Reshaping a nanobody against a zinc uptake regulator

The surface covered by this nanobody was a patch of helices and neighbouring strands on the zinc uptake regulation protein of Gammaproteobacteria. It mixed exposed tyrosines and prolines with charges of both signs. Nothing here was measured: the structures and binding outcomes were all predictions.

Target sequence: MAKQDQEKILSQAKKICQARNVRLTPQREEVLRLIAAQPCSISAYDLLDLLRISEPQAKPPTIYRGLEFLLEQGFIHKIESTNSYVICHHFEDPKHTSVMLICDSCGSVRRK

Starting nanobody: EVQLVESGGGLVQAGGSLRLSCVASGITVRGRFMAWYRQPPGNERDWVATIYGSRTDYADSVKGRFTVSRDNAKNTLYLQMNSLEPEDTATYYCWDFDRNIWGQGTLVTVSS

This is the structural model for those sequences.
């Protein structure tokens, strides 16, 4: 994912959280940032490994709560077939319904 | 239908051991991000241990005393609890992260 897209995603998520009166804590923001930085989707346990690079004491509940929050806000989607997570690129549009096709090699959204 | 069924709880004296079992149906336990939680009387559920792939993590209060494992052939998750203390008294729950499914719980009572 392009770096400018990542910065837009984080900025949009902050604005949406402010408007909804919910808190995008530093830890929730970092989980979102890690997901946005991936070229494809990412599993919960790979995400924990990435978080532990900067937060070596992070425990699995940190990831559970972060993913639950981000799913609830519509910032990410779960890909059930691979048990992985990917950014929702249109979460500012409440009528938007993402249709995602999983590619064979990495679980990315439809680009093929 | 996906179900998780815990067993092995009971009354045990402080210093004793118990092994809890969580038999899964409708999913396979192999490689899944699964956890044990416990709910002490009158309190909220607390995280105890997580297993994902070949990796395990523990709450500080049980580290060194409890071991989470799985037997893929029996489709079962285990919690071996050693050196039990009265503070370990709780209903213990098995949890699957991806399906967000809980078992019914099994009561462990540790007497002094």
């Amino acid at each position: 994912m392009a770096k400018q897209d990542q910065e837009k995603i984080l900025s949009q998520a902050k604005k949406i959280c402010q408007a909804r009166n919910v808190r995008l804590t530093p830890q929730r923001e970092e989980v979102l940032r890690l997901i946005a930085a991936q070229p494809c989707s990412i599993s919960a346990y790979d995400l924990l490994d990435l978080l532990r690079i900067s937060e070596p004491q992070a425990k699995p509940p940190t990831i559970y709560r972060g993913l639950e929050f981000l799913l609830e806000q519509g910032f990410i989607h779960k890909i059930e077939s691979t048990n992985s997570y990917v950014i929702c690129h249109h979460f500012e549009d409440p009528k938007h319904t993402s249709v995602m096709l999983i590619c064979d090699s990495c679980g990315s959204v439809r680009r093929k | 239908e996906v179900q998780l069924v815990e067993s092995g709880g009971g009354l045990v004296q402080a210093g004793g051991s118990l092994r809890l079992s969580c038999v899964a149906s409708g999913i396979t336990v192999r490689g899944r991000f699964m956890a044990w939680y416990r709910q002490p009387p009158g309190n909220e559920r607390d995280w105890v241990a997580t297993i994902y792939g070949s990796r395990t993590d523990y709450a500080d209060s049980v580290k060194g005393r409890f071991t989470v494992s799985r037997d893929n052939a029996k489709n079962t998750l285990y919690l071996q609890m050693n050196s039990l203390e009265p503070e370990d008294t709780a209903t213990y729950y098995c949890w699957d992260f991806d399906r967000n499914i809980w078992g019914q719980g099994t009561l462990v009572t540790v007497s002094s």

Residues are numbered sequentially along each chain, rather than by an antibody scheme. Each variant was made from, and compared with, the best design up to that point, called the parent.

1. F33N, in CDR1, was predicted to improve binding and became the parent. The phenylalanine had rested against the target's Ala44 and Pro60, while asparagine only grazed its Tyr45. Binder Tyr58 gained a backbone hydrogen bond to target Lys59, so removing the ring may have let the nanobody settle differently.

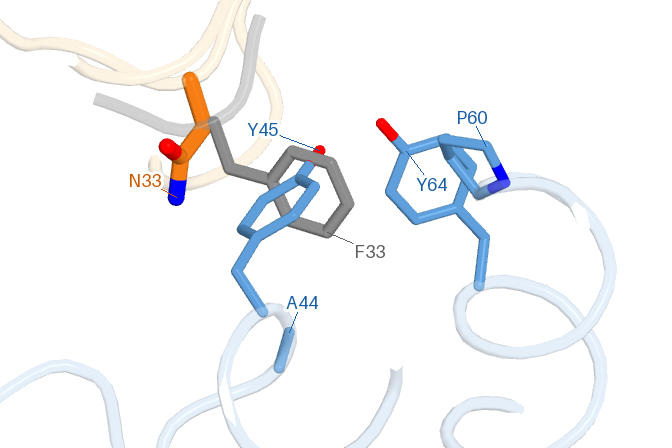
F33N near target Ala44, Tyr45, Pro60 and Tyr64, with the old side chain gray, the new one orange and target residues blue. In every panel, a dashed line is a polar contact in that particular model; a bond that most other predictions lack is treated as absent in the text.

2. F97E, in CDR3, was inferior by the score and was dropped. The ring had packed against target Ala44 and Tyr64. Glutamate kept the latter contact and hydrogen-bonded to target Tyr64 and Asn83, but binder Thr50 and Tyr58 each lost a hydrogen bond. The edit also put an acid beside the binder's Asp98, a possible source of repulsion.

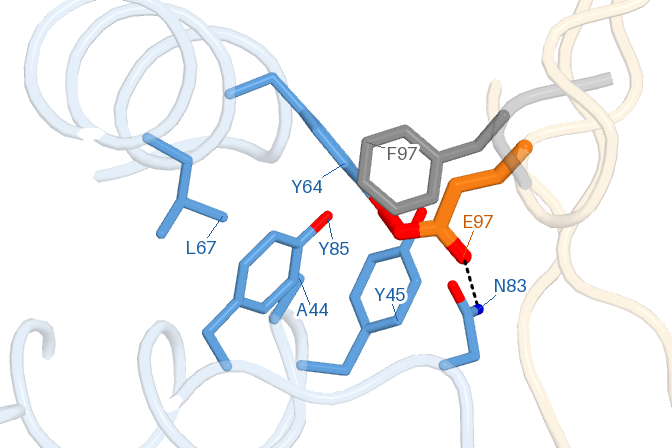
F97E among target Ala44, Tyr64, Asn83 and Tyr85.

3. Y58W, in CDR2, left the score essentially unchanged, and the parent stayed. Both residues hydrogen-bonded to target Lys59 through the backbone, which probably explained why the choice of ring mattered little.

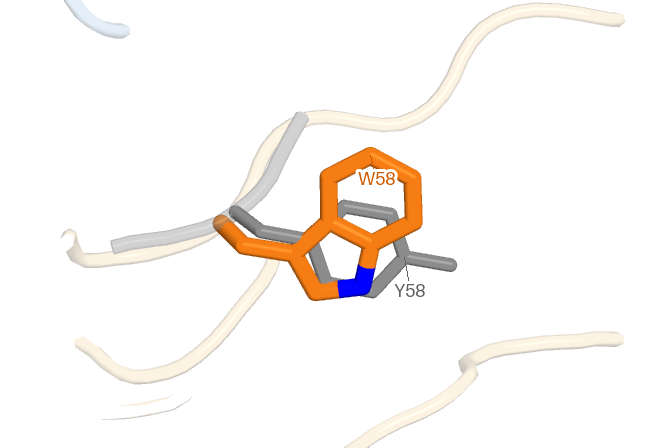
Y58W, with no target residue near enough to draw.

4. T50S and D57E, both in CDR2, were together predicted to improve binding and were carried forward. Serine preserved threonine's contact with target Pro60 and hydrogen bond to Tyr64. Glutamate, one carbon longer than aspartate, kept the salt bridge to target Arg52 and also reached Tyr45. CDR3 contacts shifted too, and neither edit could be credited alone.

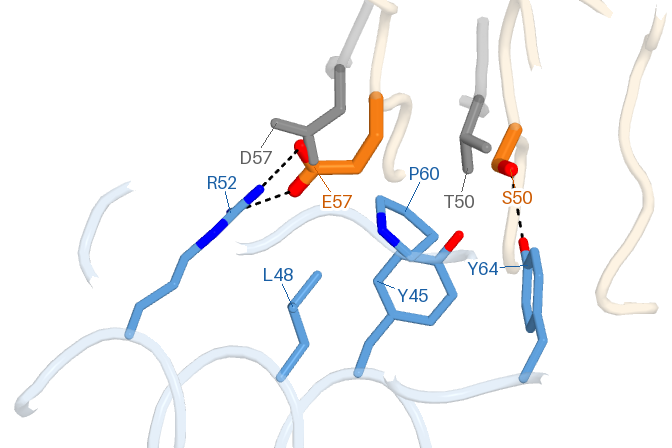
T50S and D57E beside target Tyr45, Arg52, Pro60 and Tyr64.

5. G31K in CDR1 with F97Y in CDR3 proved inferior by the score. Binder position 31 made no lasting contact before or after. Tyrosine at 97 still lay against target Tyr64 but lost Leu67, perhaps because its hydroxyl suited that nonpolar neighbour poorly. Losing a flexible glycine could also have mattered.

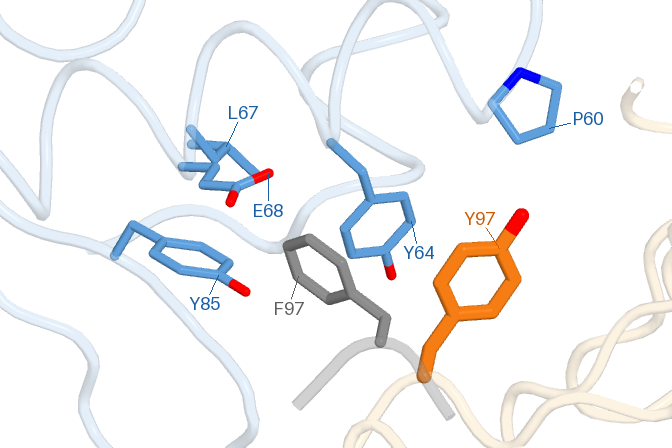
F97Y near target Tyr64, Leu67 and Tyr85.

6. The CDR2 pair S50D and Y52V was predicted to impair binding. Aspartate hydrogen-bonded to both Tyr45 and Tyr64 of the target, but valine could not make the bond that binder Tyr52 had formed with the backbone of target Asn83. That loss, or the cost of partly burying a charge, may have outweighed the gain.

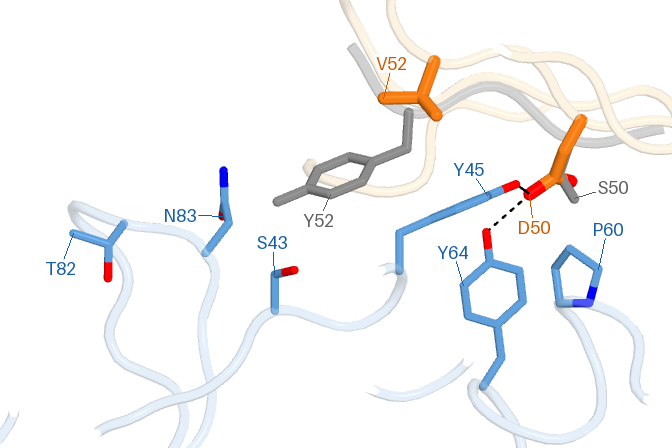
S50D and Y52V near target Tyr45, Pro60, Tyr64 and Asn83.

7. R55Y in CDR2 with D98L in CDR3 was far inferior by the score, and no reliable binding arrangement emerged. Binder Arg55 had formed a salt bridge with target Asp49, and binder Asp98 another with target Lys78. Removing both plausibly left the nanobody poorly anchored.

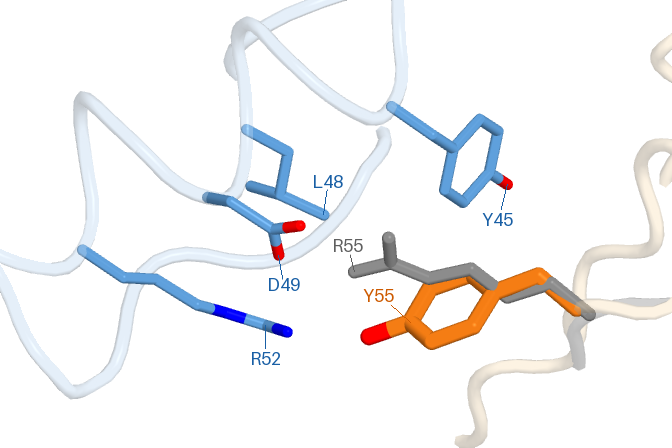
R55Y, laid onto the parent's pose, near target Tyr45, Asp49 and Arg52.

8. Y52M and R55M, in CDR2, were predicted to impair binding. Binder Met52 moved against target Ala44 and Pro60, giving up tyrosine's contact with Tyr45 and its hydrogen bond. Binder Met55 still touched target Tyr45 but could not pair with Asp49. Nonpolar contact seemed a poor substitute for these polar links.

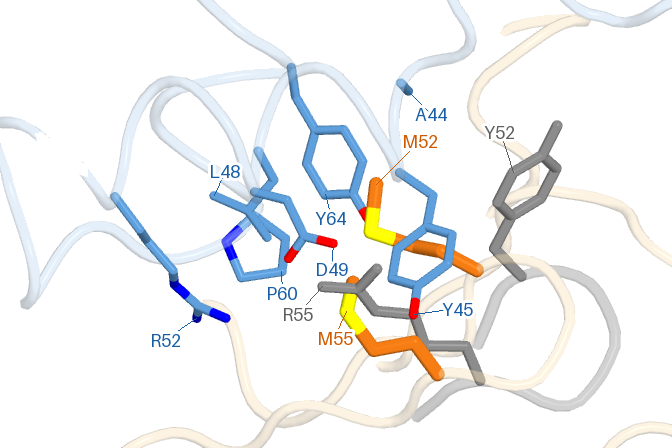
Y52M and R55M among target Ala44, Tyr45, Asp49 and Pro60.

9. F97E with D98Q, in CDR3, was superior by the score and became the parent. The pose shifted. Where phenylalanine had packed against target Tyr64 and Leu67, glutamate hydrogen-bonded to Tyr64, Asn83 and Tyr85, and made a backbone bond with Lys78. Glutamine traded aspartate's salt bridge to target Lys78 for a backbone bond, and also bonded to the main chain of Glu80 and Ser81. Binder Arg99 gained a salt bridge to target Glu80.

F97E alone had lost in variant 2, so the acid perhaps needed a neutral neighbour, although CDR2 had also changed since then.

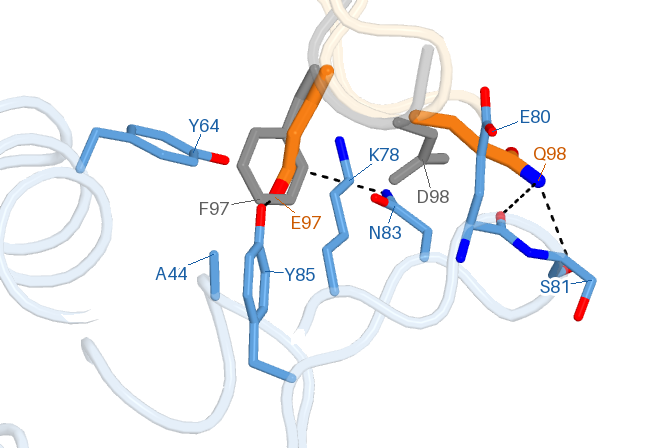
F97E and D98Q, with the old binder laid onto the new pose, near target Tyr64, Lys78, Glu80, Asn83 and Tyr85.

10. E57D in CDR2 with Q98D in CDR3 was predicted to impair binding severely. The shorter acid at 57 still engaged target Arg52 and Pro60. Aspartate at 98, however, lost glutamine's bonds to target Glu80 and Ser81, and binder Arg99 lost its salt bridge. The contacts pointed to CDR3, though the edits were not separated.

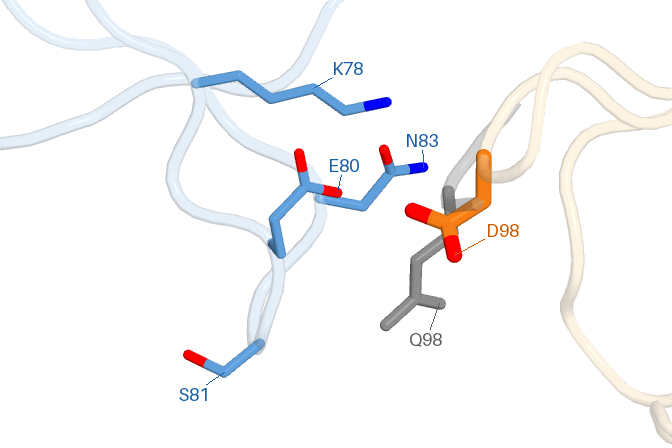
Q98D beside target Lys78, Glu80, Ser81 and Asn83.

11. With R99K, in CDR3, predicted binding was about level, and the parent was retained. Lysine packed less against target Glu80 but kept the salt bridge, suggesting that the charge was what counted.

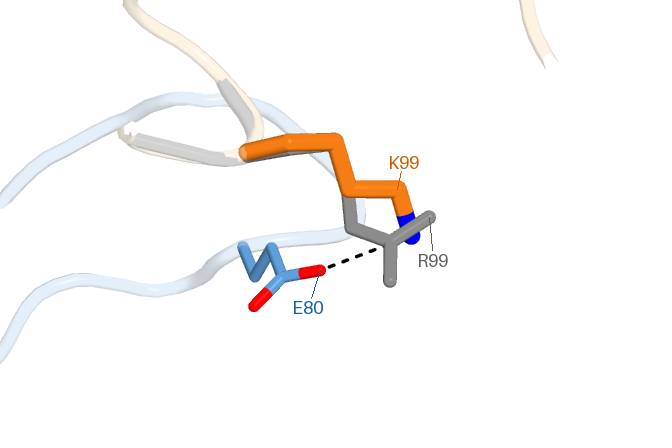
R99K opposite target Glu80.

12. N33K in CDR1 with E57Y in CDR2 scored as far inferior, and the model found no convincing placement. Binder Asn33 had lain against target Tyr45, and binder Glu57 had paired with target Arg52. Losing that salt bridge, or inserting a long cation at 33, could each have been responsible.

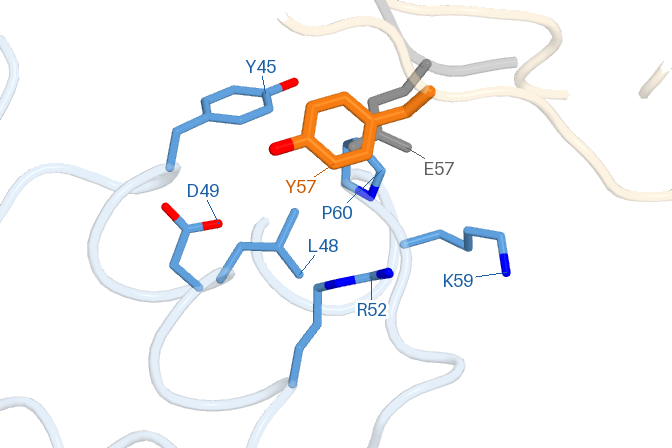
E57Y near target Tyr45, Arg52 and Pro60.

13. Y52D in CDR2 with R99L in CDR3 brought a large predicted impairment of binding. Aspartate still touched target Tyr45, though it put a charge where a ring had been. Leucine lost arginine's salt bridge to target Glu80 and found no stable partner. Either change could have been costly.

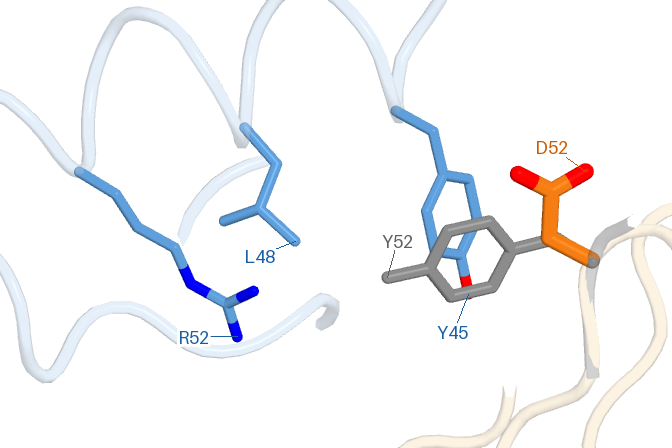
Y52D near target Tyr45, Leu48 and Arg52.

14. S50T in CDR2 with E97H in CDR3 was much inferior by the score. Threonine sat more closely against target Pro60 than serine had. Histidine kept only one of glutamate's hydrogen bonds, to target Tyr85, and the next two binder residues lost contacts with target Glu80. The glutamate had apparently helped hold the whole loop in place.

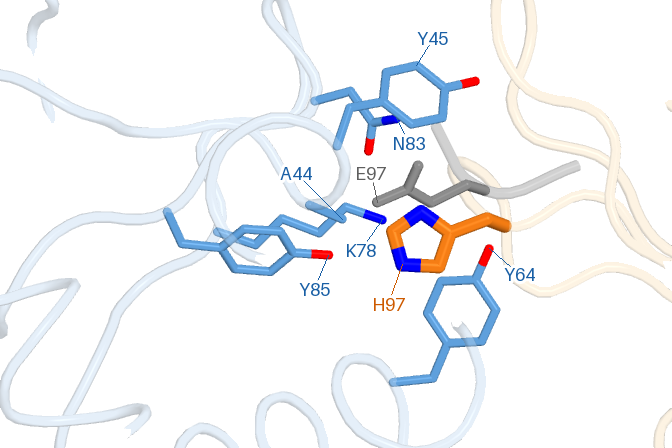
E97H among target Tyr64, Lys78, Asn83 and Tyr85.

15. N33S in CDR1 with R99K in CDR3 was predicted to improve binding, and both edits were kept. Serine exchanged asparagine's contact with target Tyr45 for a hydrogen bond to Tyr64, while lysine maintained the bridge to target Glu80. Because R99K alone had been neutral on the same parent, the gain most likely came from the serine.

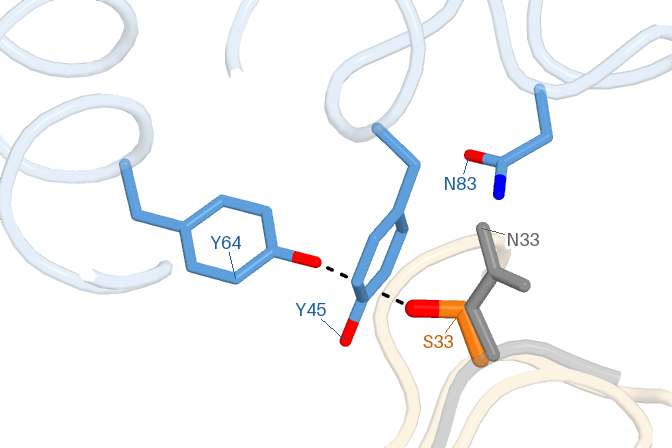
N33S near target Tyr45, Tyr64 and Asn83.

16. For Y52M in CDR2 with E97R in CDR3, the prediction was greatly impaired binding. Methionine touched target Tyr45, as tyrosine had. Arginine kept a hydrogen bond to target Tyr85 but lost those to Tyr64, Asn83 and Lys78, and binder Gln98 lost two bonds as well. A long cation probably fitted badly among hydrogen-bond donors and near a lysine.

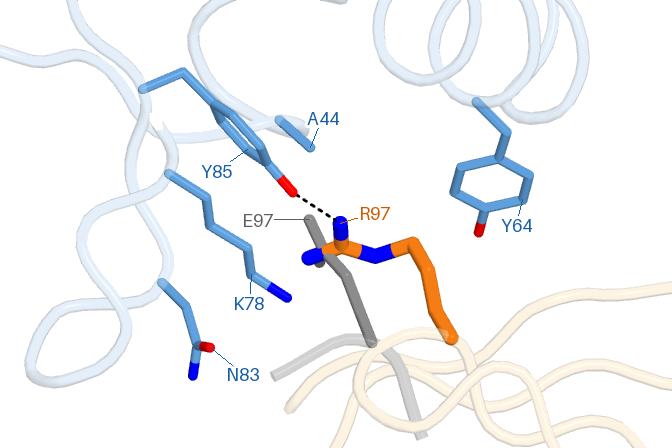
E97R among target Tyr64, Lys78, Asn83 and Tyr85.

17. S50T in CDR2 with Q98D in CDR3 came out far inferior by the score. Threonine added contacts with target Tyr45 and Tyr64, but binder Ser33 and Glu97 lost their bonds to that Tyr64. Aspartate gained a salt bridge to target Lys78, yet sat close to the like-charged Glu80 and no longer bonded to its backbone. As in variant 10, an acid at 98 seemed unwelcome beside binder Glu97.

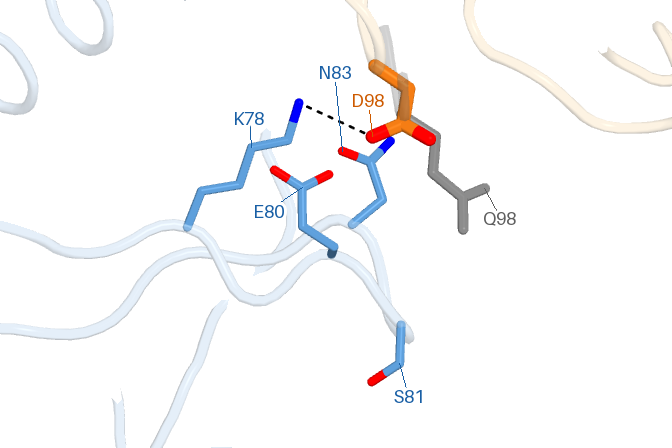
Q98D beside target Lys78, Glu80, Ser81 and Asn83.

18. S50Y and Y58L, in CDR2, were predicted to impair binding, so the parent stood. Tyrosine at 50 kept serine's contact with target Pro60 and added packing and a hydrogen bond with Tyr64. Leucine at 58 lost the backbone bond to target Lys59, perhaps because the bulkier residue at 50 displaced the binder slightly.

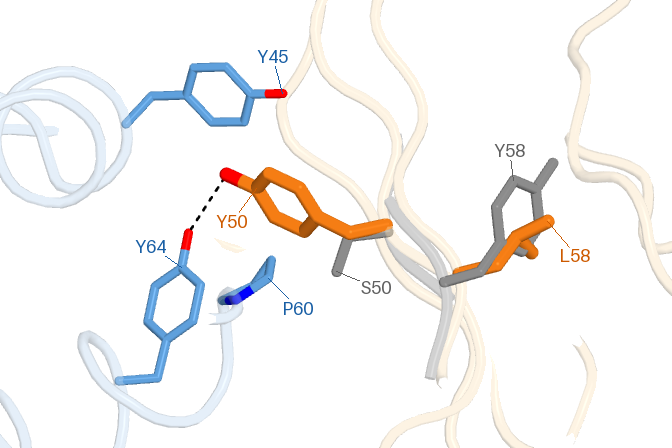
S50Y and Y58L near target Tyr45, Pro60 and Tyr64.

The best design overall was variant 15, which differed from the start by F33S, T50S, D57E, F97E, D98Q and R99K. It was far superior to the start by the score, with a confidently modelled interface.

Final nanobody: EVQLVESGGGLVQAGGSLRLSCVASGITVRGRSMAWYRQPPGNERDWVASIYGSRTEYADSVKGRFTVSRDNAKNTLYLQMNSLEPEDTATYYCWDEQKNIWGQGTLVTVSS

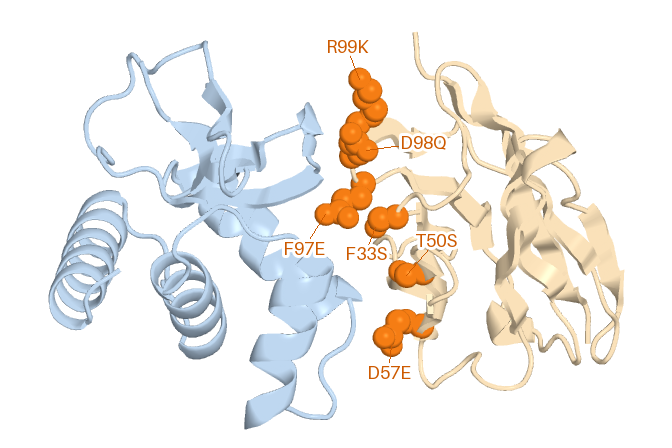
The final complex, with the target pale blue, the binder pale orange and side chains that differ from the start as orange spheres.

So what did this target want? In CDR3, the predictions favored an acid, a neutral amide and a base in a row. Binder Glu97 hydrogen-bonded to target Tyr64, Asn83 and Tyr85, Gln98 bonded along target Lys78 and Glu80, and lysine or arginine at 99 paired with that Glu80.

Elsewhere they favored small polar residues at binder positions 33 and 50, near target Tyr64 and Pro60, and a tyrosine at 52 against target Tyr45. Binder Arg55 and Glu57 supplied opposite charges for target Asp49 and Arg52. Two binder tryptophans were never varied: framework Trp47 covered target Lys59, Pro60 and Pro61, and Trp95 lay against target Tyr64.

The predictions weighed against acids at both 97 and 98, histidine or arginine at 97, larger residues at 50, and replacing Tyr52 or the charges at 55, 57 and 99. Most of these warnings came from paired edits, so the blame on any one position remained an inference.